The target is the metazoan small nuclear ribonucleoprotein Sm D2.

Target sequence: MSLLNKPKSEMTPEELQKREEEEFNTGPLSVLTQSVKNNTQVLINCRNNKKLLGRVKAFDRHCNMVLENVKEMWTEVPKSGKGKKKSKPVNKDRYISKMFLCGDSVIVVLRNPLIAGK

Starting nanobody, numbered sequentially like the target: QVQLQESGGGLVQPGGSLRLSCAASGSTSSIDLMGWYRQVPGKERELVATIISDGSTYFADSARGRFTISRGNAKNTVYLQMNNLKPEDTAVYYCWSANYSSLPQKTWGQGTQVTVSS

A model of the two together, with the target as the first chain:
């Protein structure tokens, strides 16, 4: 509901705005709402076995989102060639200043565990 | 107001290529994101690719490696280059745009048909 910027069709813009605000503030998407409002990080587990730690710039009800200052994290098992040697998983990461994340890729969104307060 | 007009669809053989264009007009300075969805009759729309104003891009798994997206900011035009097309790429392709504050409220084009016949 971006009715404030473009009251296009009709319908009680005030009522639609209030309803959307309530859903985003109290519903399952409230973690994303708090990230936008407070500039706090979220941790996102994705279906490609990567985790994203970043701030939510914008999102929609389908969990499509724009993330900023993202640390993308995953693990790899190196191919050492000879199969007799054990290979330890290696943690990898990279920084992405801004990215779009499709909601279909999202398994779960968590508040950043380092700021889960006391 | 933003208006979007797609072009470049058509009939192509498997393995072929097409380039879709989406021209934005109107209040284009407010566009933060543009992208493409596609829809096969009887199925839900599927996000294909997105480009953010800073040049960051996203591709669905079905498109990654075969499609590229680019933006001519001076023309407010987005291009989707589709290579190695397959019959399952047959769909109506819709251009869309949004700004960060109104991501839930996307502006859509009319769609352009892409048909990949075997």
């Amino acid at each position: 509901m971006s009715l404030l910027n473009k009251p296009k069709s009709e319908m009680t813009p005030e009522e639609l705005q209030k309803r959307e605000e309530e859903e985003f503030n109290t519903g399952p998407l409230s973690v994303l709402t708090q990230s936008v409002k407070n500039n706090t990080q979220v941790l996102i587990n994705c279906r490609n076995n990567k985790k994203l730690l970043g701030r939510v710039k914008a999102f929609d009800r389908h969990c499509n989102m724009v993330l900023e200052n993202v640390k993308e994290m995953w693990t790899e098992v190196p191919k050492s060639g000879k199969g007799k040697k054990k290979s330890k998983p290696v943690n990898k990461d990279r920084y992405i200043s801004k990215m779009f994340l499709c909601g279909d890729s999202v398994i779960v969104v968590l508040r950043n565990p380092l700021i889960a307060g006391k | 107001q933003v208006q979007l007009q797609e072009s470049g669809g058509g009939l192509v053989q498997p393995g072929g290529s097409l380039r879709l264009s989406c021209a934005a007009s109107g209040s284009t300075s407010s566009i933060d994101l543009m992208g493409w969805y596609r829809q096969v009759p009887g199925k839900e729309r599927e996000l294909v690719a997105t480009i953010i104003s800073d040049g960051s891009t996203y591709f669905a798994d079905s498109a990654r490696g075969r499609f590229t997206i680019s933006r001519g900011n001076a023309k407010n035009t987005v291009y989707l280059q589709m290579n190695n097309l397959k019959p399952e790429d047959t769909a109506v392709y819709y251009c869309w745009s949004a700004n960060y504050s109104s991501l839930p409220q996307k502006t859509w084009g009319q769609g352009t048909q892409v048909t990949v016949s075997s």

All structures and binding effects here are computed predictions, and none is an experimental finding.

With I52→T/S102→G/Q105→R, the binder's predicted hold on the target loosens greatly. In the starting design, which serves as the template, I52 of CDR2 rests against the target's strand residues K98, M99 and F100, while CDR3 residues S102 and Q105 have no lasting partner. Threonine offers less nonpolar surface, a possible cost, but the variant cannot be placed reliably on the target and no single edit can be blamed.

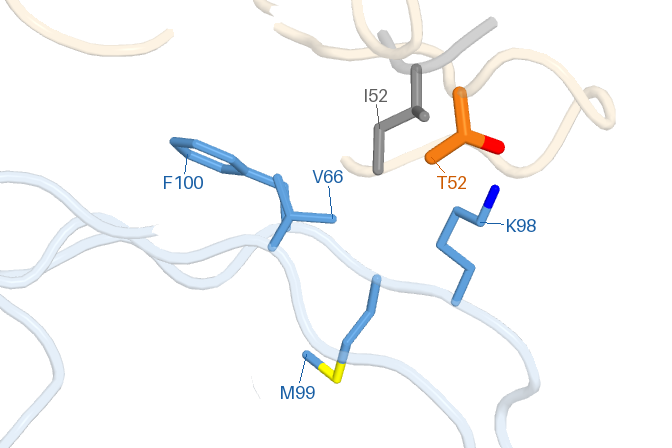
I52→T beside target V66, K98, M99 and F100, with the old side chain gray, the new one orange and the target's residues blue. Each close-up shows one of several predicted models, with close polar atoms joined by dashes; the discussion ignores those that don't recur across predictions.

Predicted affinity following L33→Y/I52→F/K106→Y, with the template as reference, decreases sharply. L33 of CDR1 touches target V66 and F100, and K106 of CDR3 forms a salt bridge with target D60. Introducing three aromatic rings removes that charge pair and may crowd the hydrophobic patch, though no dependable complex emerges to confirm it.

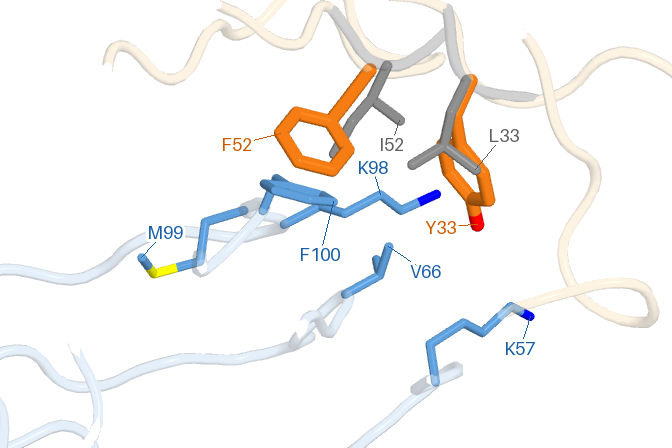
I52→F and L33→Y, overlaid on the template's pose, with target K57, V66, K98, M99 and F100.

Following Q105→Y, the modelled complex shows severely impaired binding. The binder's Q105 has no persistent contact to lose, yet this edit alone leaves the docking uncertain. The contacts do not explain the result, which warns that a residue without a partner is not necessarily free to change.

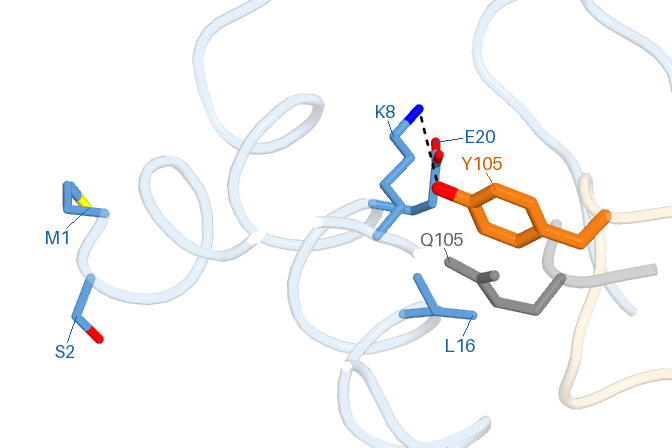
Q105→Y with target M1, S2, K8, L16 and E20.

Computed binding, given T50→S/D54→E/Y58→I, drops steeply. In CDR2, T50 and Y58 both lie against target F100, Y58 also reaches C102, and D54 only grazes K98. Losing a methyl group and a ring together may leave F100 poorly covered, but the new contacts cannot be established.

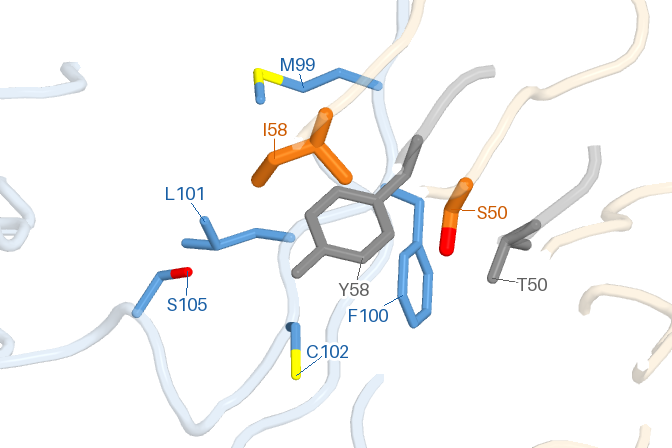
Y58→I and T50→S near target M99, F100 and C102.

The Y100→K/L103→E/Q105→I variant is predicted to be far looser than the template. In CDR3, Y100 lies across target K57, A58 and V66 and hydrogen-bonds to K98, while L103 meets A58 and F59. The edits put charges on this largely nonpolar strand surface, including a lysine near two target lysines. That may contribute to the absence of a settled binding mode.

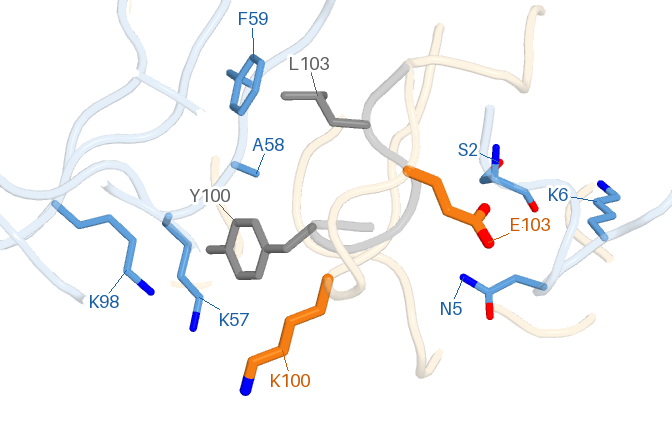
Y100→K and L103→E, overlaid on the template's pose, near target K57, A58, F59 and K98.

With T50→L/Y58→R/Y100→V, the predicted hold weakens drastically. Both of the binder's contacting tyrosines go at once, and valine can reproduce neither Y100's reach nor its hydrogen bond to target K98. The variant's placement is unreliable, so these losses cannot be separated from the added bulk at binder position 50.

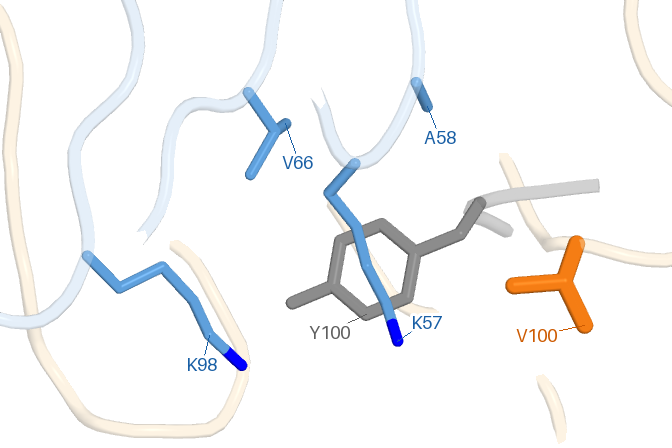
Y100→V, overlaid on the template's pose, with target K57, A58, V66 and K98.

Expected affinity after Y58→W/S102→T/K106→Y decreases greatly relative to the template. Tryptophan keeps an aromatic ring at the position facing target F100 and C102, but a larger one, and tyrosine again removes the charge that pairs with target D60. Either could matter, as could the threonine, and no trustworthy structure distinguishes them.

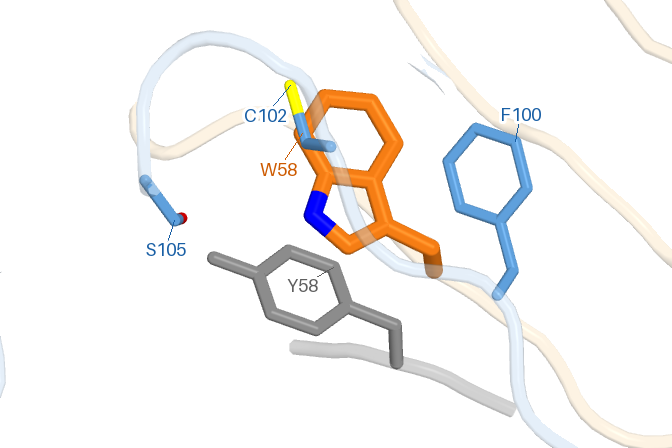
Y58→W with target F100, C102 and S105.

Following T50→N/S102→T/Q105→M, modelled binding is badly impaired, with no clear docking. Of these binder residues, only T50 has a steady contact, and a polar amide may suit the ring of target F100 less well than threonine does. Position 105 has already proved sensitive on its own, however, so the cause remains open.

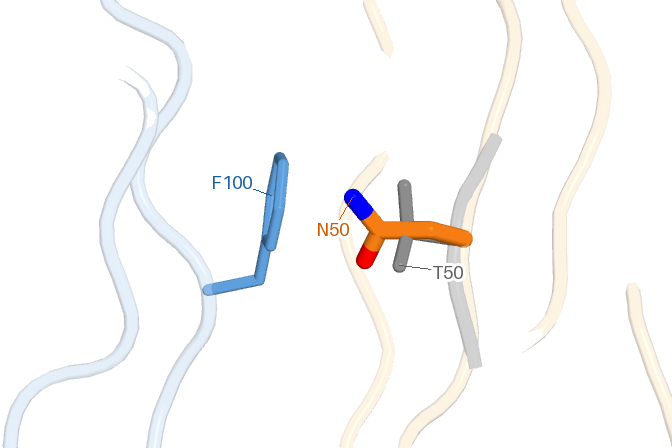
T50→N, overlaid on the template's pose, beside target F100.

Predicted binding, given I52→W/Y58→E/Q105→L, falls a long way. The largest side chain replaces the isoleucine against target K98, M99 and F100, and a carboxylate replaces the ring beside F100 and C102. Crowding and lost nonpolar contact are both plausible, although the variant's position is too uncertain to show either.

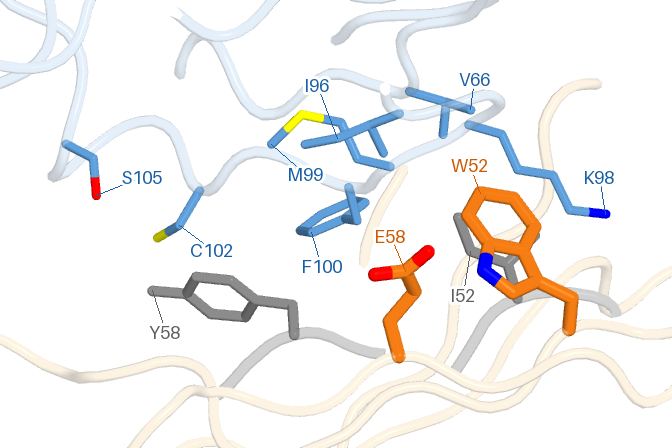
I52→W and Y58→E near target V66, K98, M99, F100 and C102.

The computed verdict on T50→S/Y58→L/S102→V is much looser binding than the template's. As in the earlier serine and isoleucine pairing, both CDR2 side chains next to target F100 shrink, and again no convincing complex forms. Keeping position 58 hydrophobic is evidently not enough in this combination.

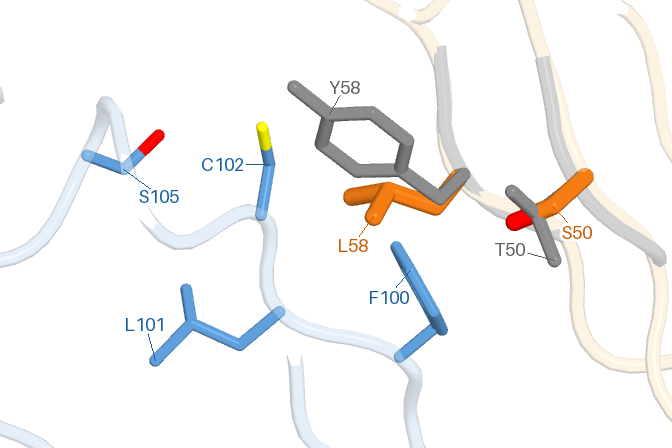
Y58→L and T50→S, overlaid on the template's pose, near target F100, L101 and C102.

With P104→E, the binder's predicted hold tightens. The CDR3 proline merely rests on target D60. Glutamate keeps that contact and extends to the adjacent loop residue R61, lying against it, forming a salt bridge and hydrogen-bonding to its backbone. These gains appear to outweigh the nearby negative charges of target E20 and D60. This variant becomes the template.

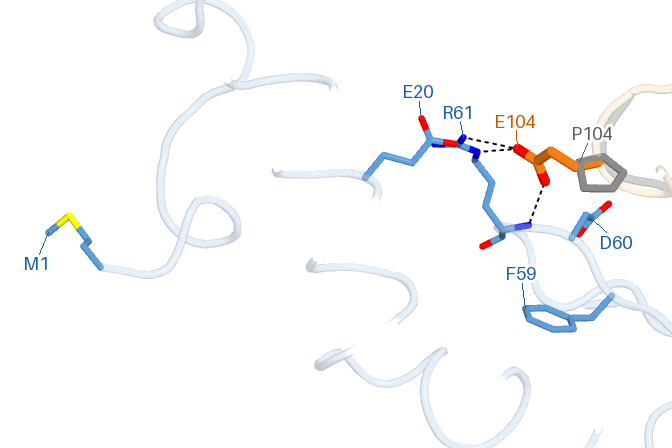
P104→E with target E20, F59, D60 and R61.

Modelled affinity following L33→P/Y100→Q/L103→F decreases sharply from that of the new template. Proline replaces a leucine touching target F100 and may distort the backbone, while glutamine removes the ring spanning target K57, A58 and V66. Without a credible complex, the phenylalanine's share cannot be judged.

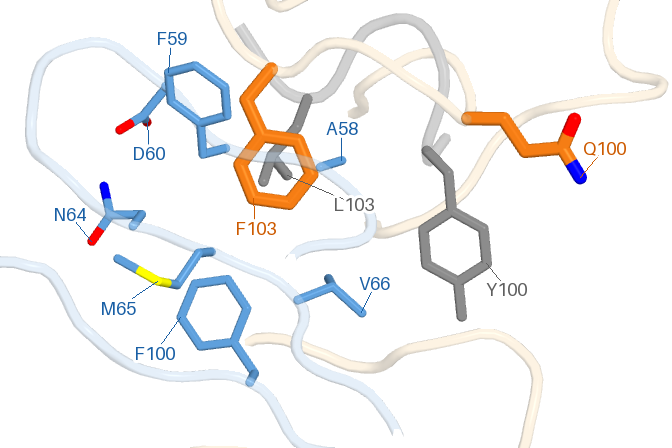
L103→F and Y100→Q near target A58, F59, V66 and F100.

Following S56→I/L103→F/K106→L, the complex shows essentially unchanged predicted binding. F103 retains leucine's contacts with target A58 and F59 and spreads to D60, N64, M65 and V66. In CDR2, I56 leans on target K98 in place of serine's hydrogen bond to its backbone, and D54 gains a salt bridge to that lysine.

On the other side of the balance, L106 loses the salt bridge to target D60, I52 leaves target M99 and F100, and Y100 loses its hydrogen bond to K98. Gains and losses seem to cancel, and the template stays. The variant does show that position 103 can accommodate a ring and that K106's charge is not indispensable.

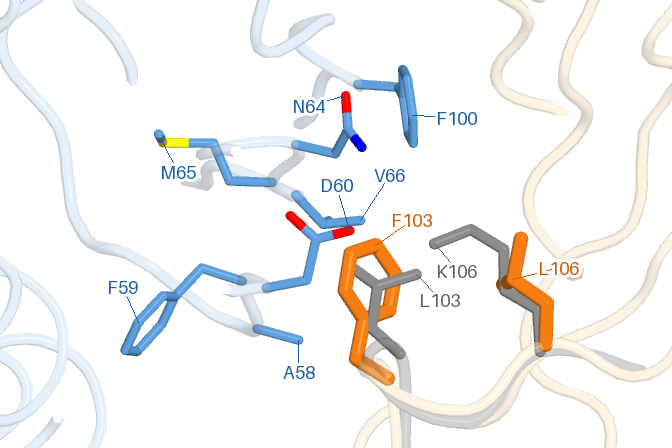
L103→F and K106→L near target A58, F59, D60, N64, M65 and V66.

Expected binding, given S56→G/Y58→L/Y100→L, drops heavily. Glycine removes the side chain of a residue that hydrogen-bonds to the backbone of target K98, and leucines replace both contacting tyrosines. The binder finds no well-defined site, perhaps because leucine lacks both the flat face and the hydroxyl of tyrosine.

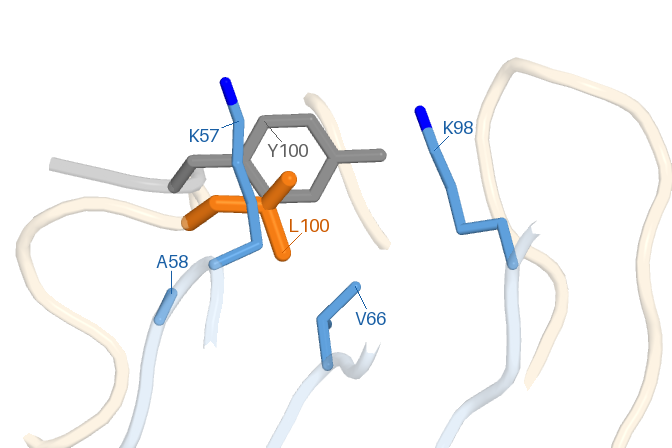
Y100→L, overlaid on the template's pose, with target K57, A58, V66 and K98.

The I52→R/Y58→L/Y100→W variant is predicted to bind far more loosely than the template. Arginine brings positive charge next to target K98, and tryptophan changes the shape of the ring against target K57, A58 and V66. Repulsion or poor fit could contribute, but the docking is doubtful and Y58 is lost as well.

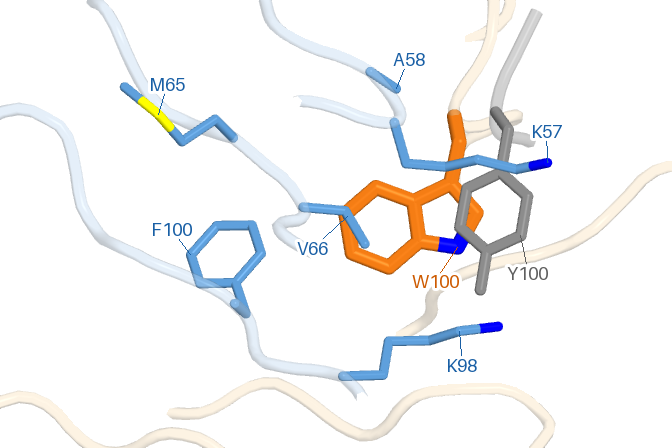
Y100→W, overlaid on the template's pose, near target K57, A58, V66 and K98.

With T50→L/I52→M/L103→T, the modelled hold slackens greatly. The CDR2 edits reshape two branched side chains touching target F100, while threonine shortens the CDR3 contact with target A58 and F59. No firm arrangement results, which suggests that this surface asks for particular shapes as well as nonpolar character.

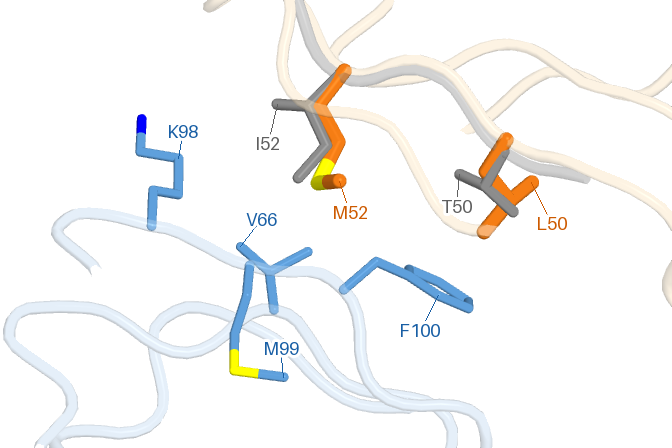
I52→M and T50→L, overlaid on the template's pose, with target V66, K98, M99 and F100.

Computed affinity after T50→S/D54→V/L103→I decreases steeply against the template. Serine trims the contact with target F100, valine removes an acid near target K98, and isoleucine moves the branch point of the side chain facing target A58 and F59. The variant has no reliable placement, and these modest contacts do not readily explain so large a loss.

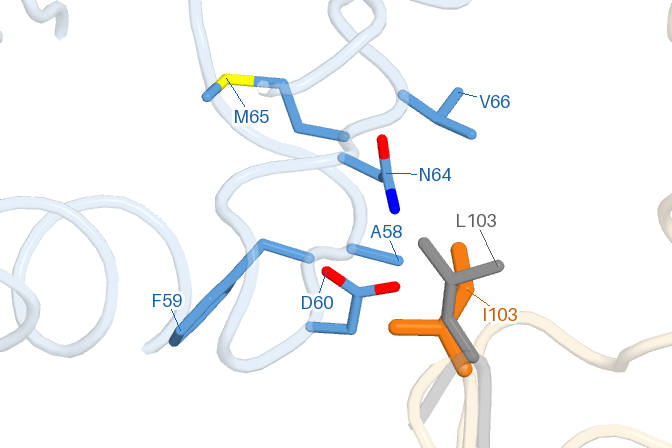
L103→I, overlaid on the template's pose, near target A58, F59, D60 and V66.

Following I52→F/N99→S/E104→N, the complex shows improved predicted binding, and the binder shifts on the target. F52 keeps isoleucine's contacts with target K98, M99 and F100 and adds V66. N104 gives up the interactions with target R61, and the like-charge proximity to E20 and D60, in exchange for a backbone hydrogen bond to D60 and contact with H62. Binder position 99 has no stable partner before or after.

Elsewhere, D54 forms a salt bridge with target K98, S56 trades its hydrogen bond for packing against that residue, and Y58 reaches target I96. Framework residue L47 and CDR2's T50 both leave target F100. The wider reach of F52 may help, but no edit is isolated, and the same phenylalanine fared badly alongside L33→Y/K106→Y. All three edits pass into the template.

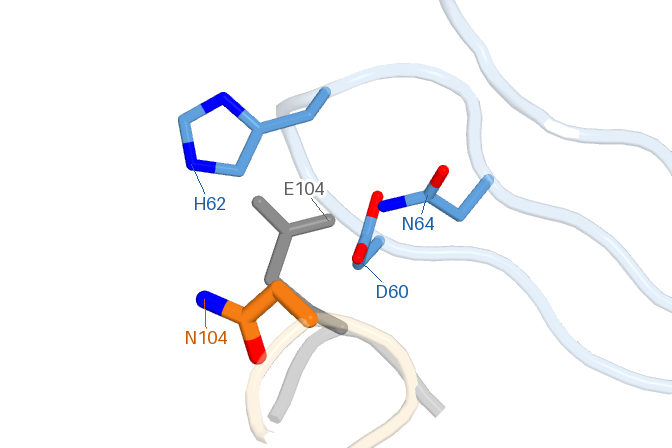
E104→N, with the old binder overlaid on the new pose, beside target D60, H62 and N64.

Predicted binding, given Y58→D/F59→L/N104→E, rises. In the shifted arrangement, the binder's Y58 lies against target I96 and M99, and aspartate keeps both contacts. L59, like the phenylalanine before it, only brushes target R94. E104 preserves the backbone hydrogen bond to target D60 and the packing on H62, and adds a hydrogen bond to H62 despite sitting near D60's negative charge.

That bond is a plausible source of the gain, though the edits are not tested separately. Earlier replacements of Y58 all came in much weaker variants, so the shift away from target F100 and C102 may be what permits this one. The edits are kept.

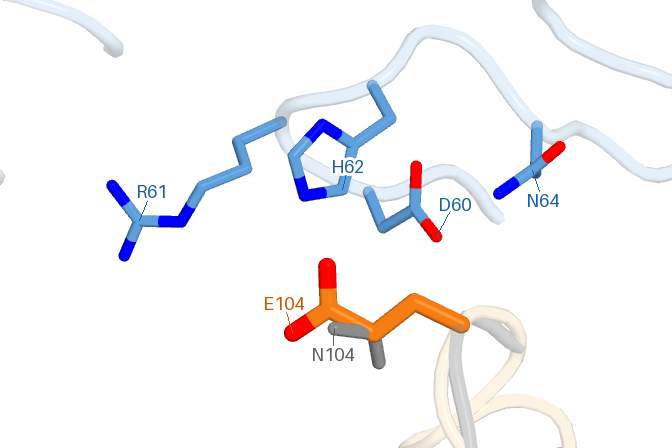
N104→E with target D60, R61, H62 and N64.

This last variant is the best overall. It carries I52→F/Y58→D/F59→L/N99→S/P104→E and is predicted to bind far better than the starting design, with moderate confidence in its interface.

Final sequence: QVQLQESGGGLVQPGGSLRLSCAASGSTSSIDLMGWYRQVPGKERELVATIFSDGSTDLADSARGRFTISRGNAKNTVYLQMNNLKPEDTAVYYCWSASYSSLEQKTWGQGTQVTVSS

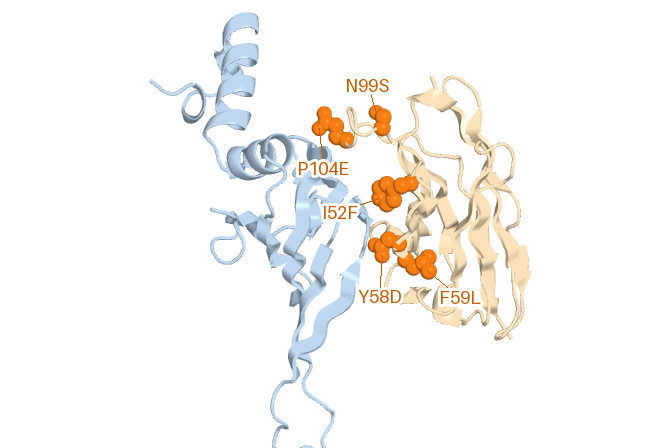
The whole final complex, with the target pale blue, the binder pale orange and the side chains that differ from the start as orange spheres.

The predictions favor nonpolar and aromatic cover for the target's strands around A58, V66, M99 and F100. Binder F52 spans V66 and K98 through F100, tyrosine at 100 lies over K57, A58 and V66, and leucine at 103 reaches from A58 and F59 to N64, M65, V66 and F100. Phenylalanine is also tolerated at 103 in one combination. Binder L33, W96 and K106 complete the packing around target F100.

Around that core, the predictions favor acidic side chains facing basic or hydrogen-bonding partners. Glutamate at 104, the only edit shown to help on its own, engages target R61 or H62 depending on how the binder sits. Binder D54 pairs with target K98, and framework D61 pairs with target K50 and R94, although like charges remain close (binder D61 to target E72, and binder R64 to target R94). Position 58 accepts aspartate once it faces target I96 and M99.

The clearest edit to avoid is Q105→Y. Every variant that alters binder L33, T50, Y100, S102 or Q105 is also predicted to be far weaker, but nearly all carry several edits, so these positions call for caution without being shown to be individually essential.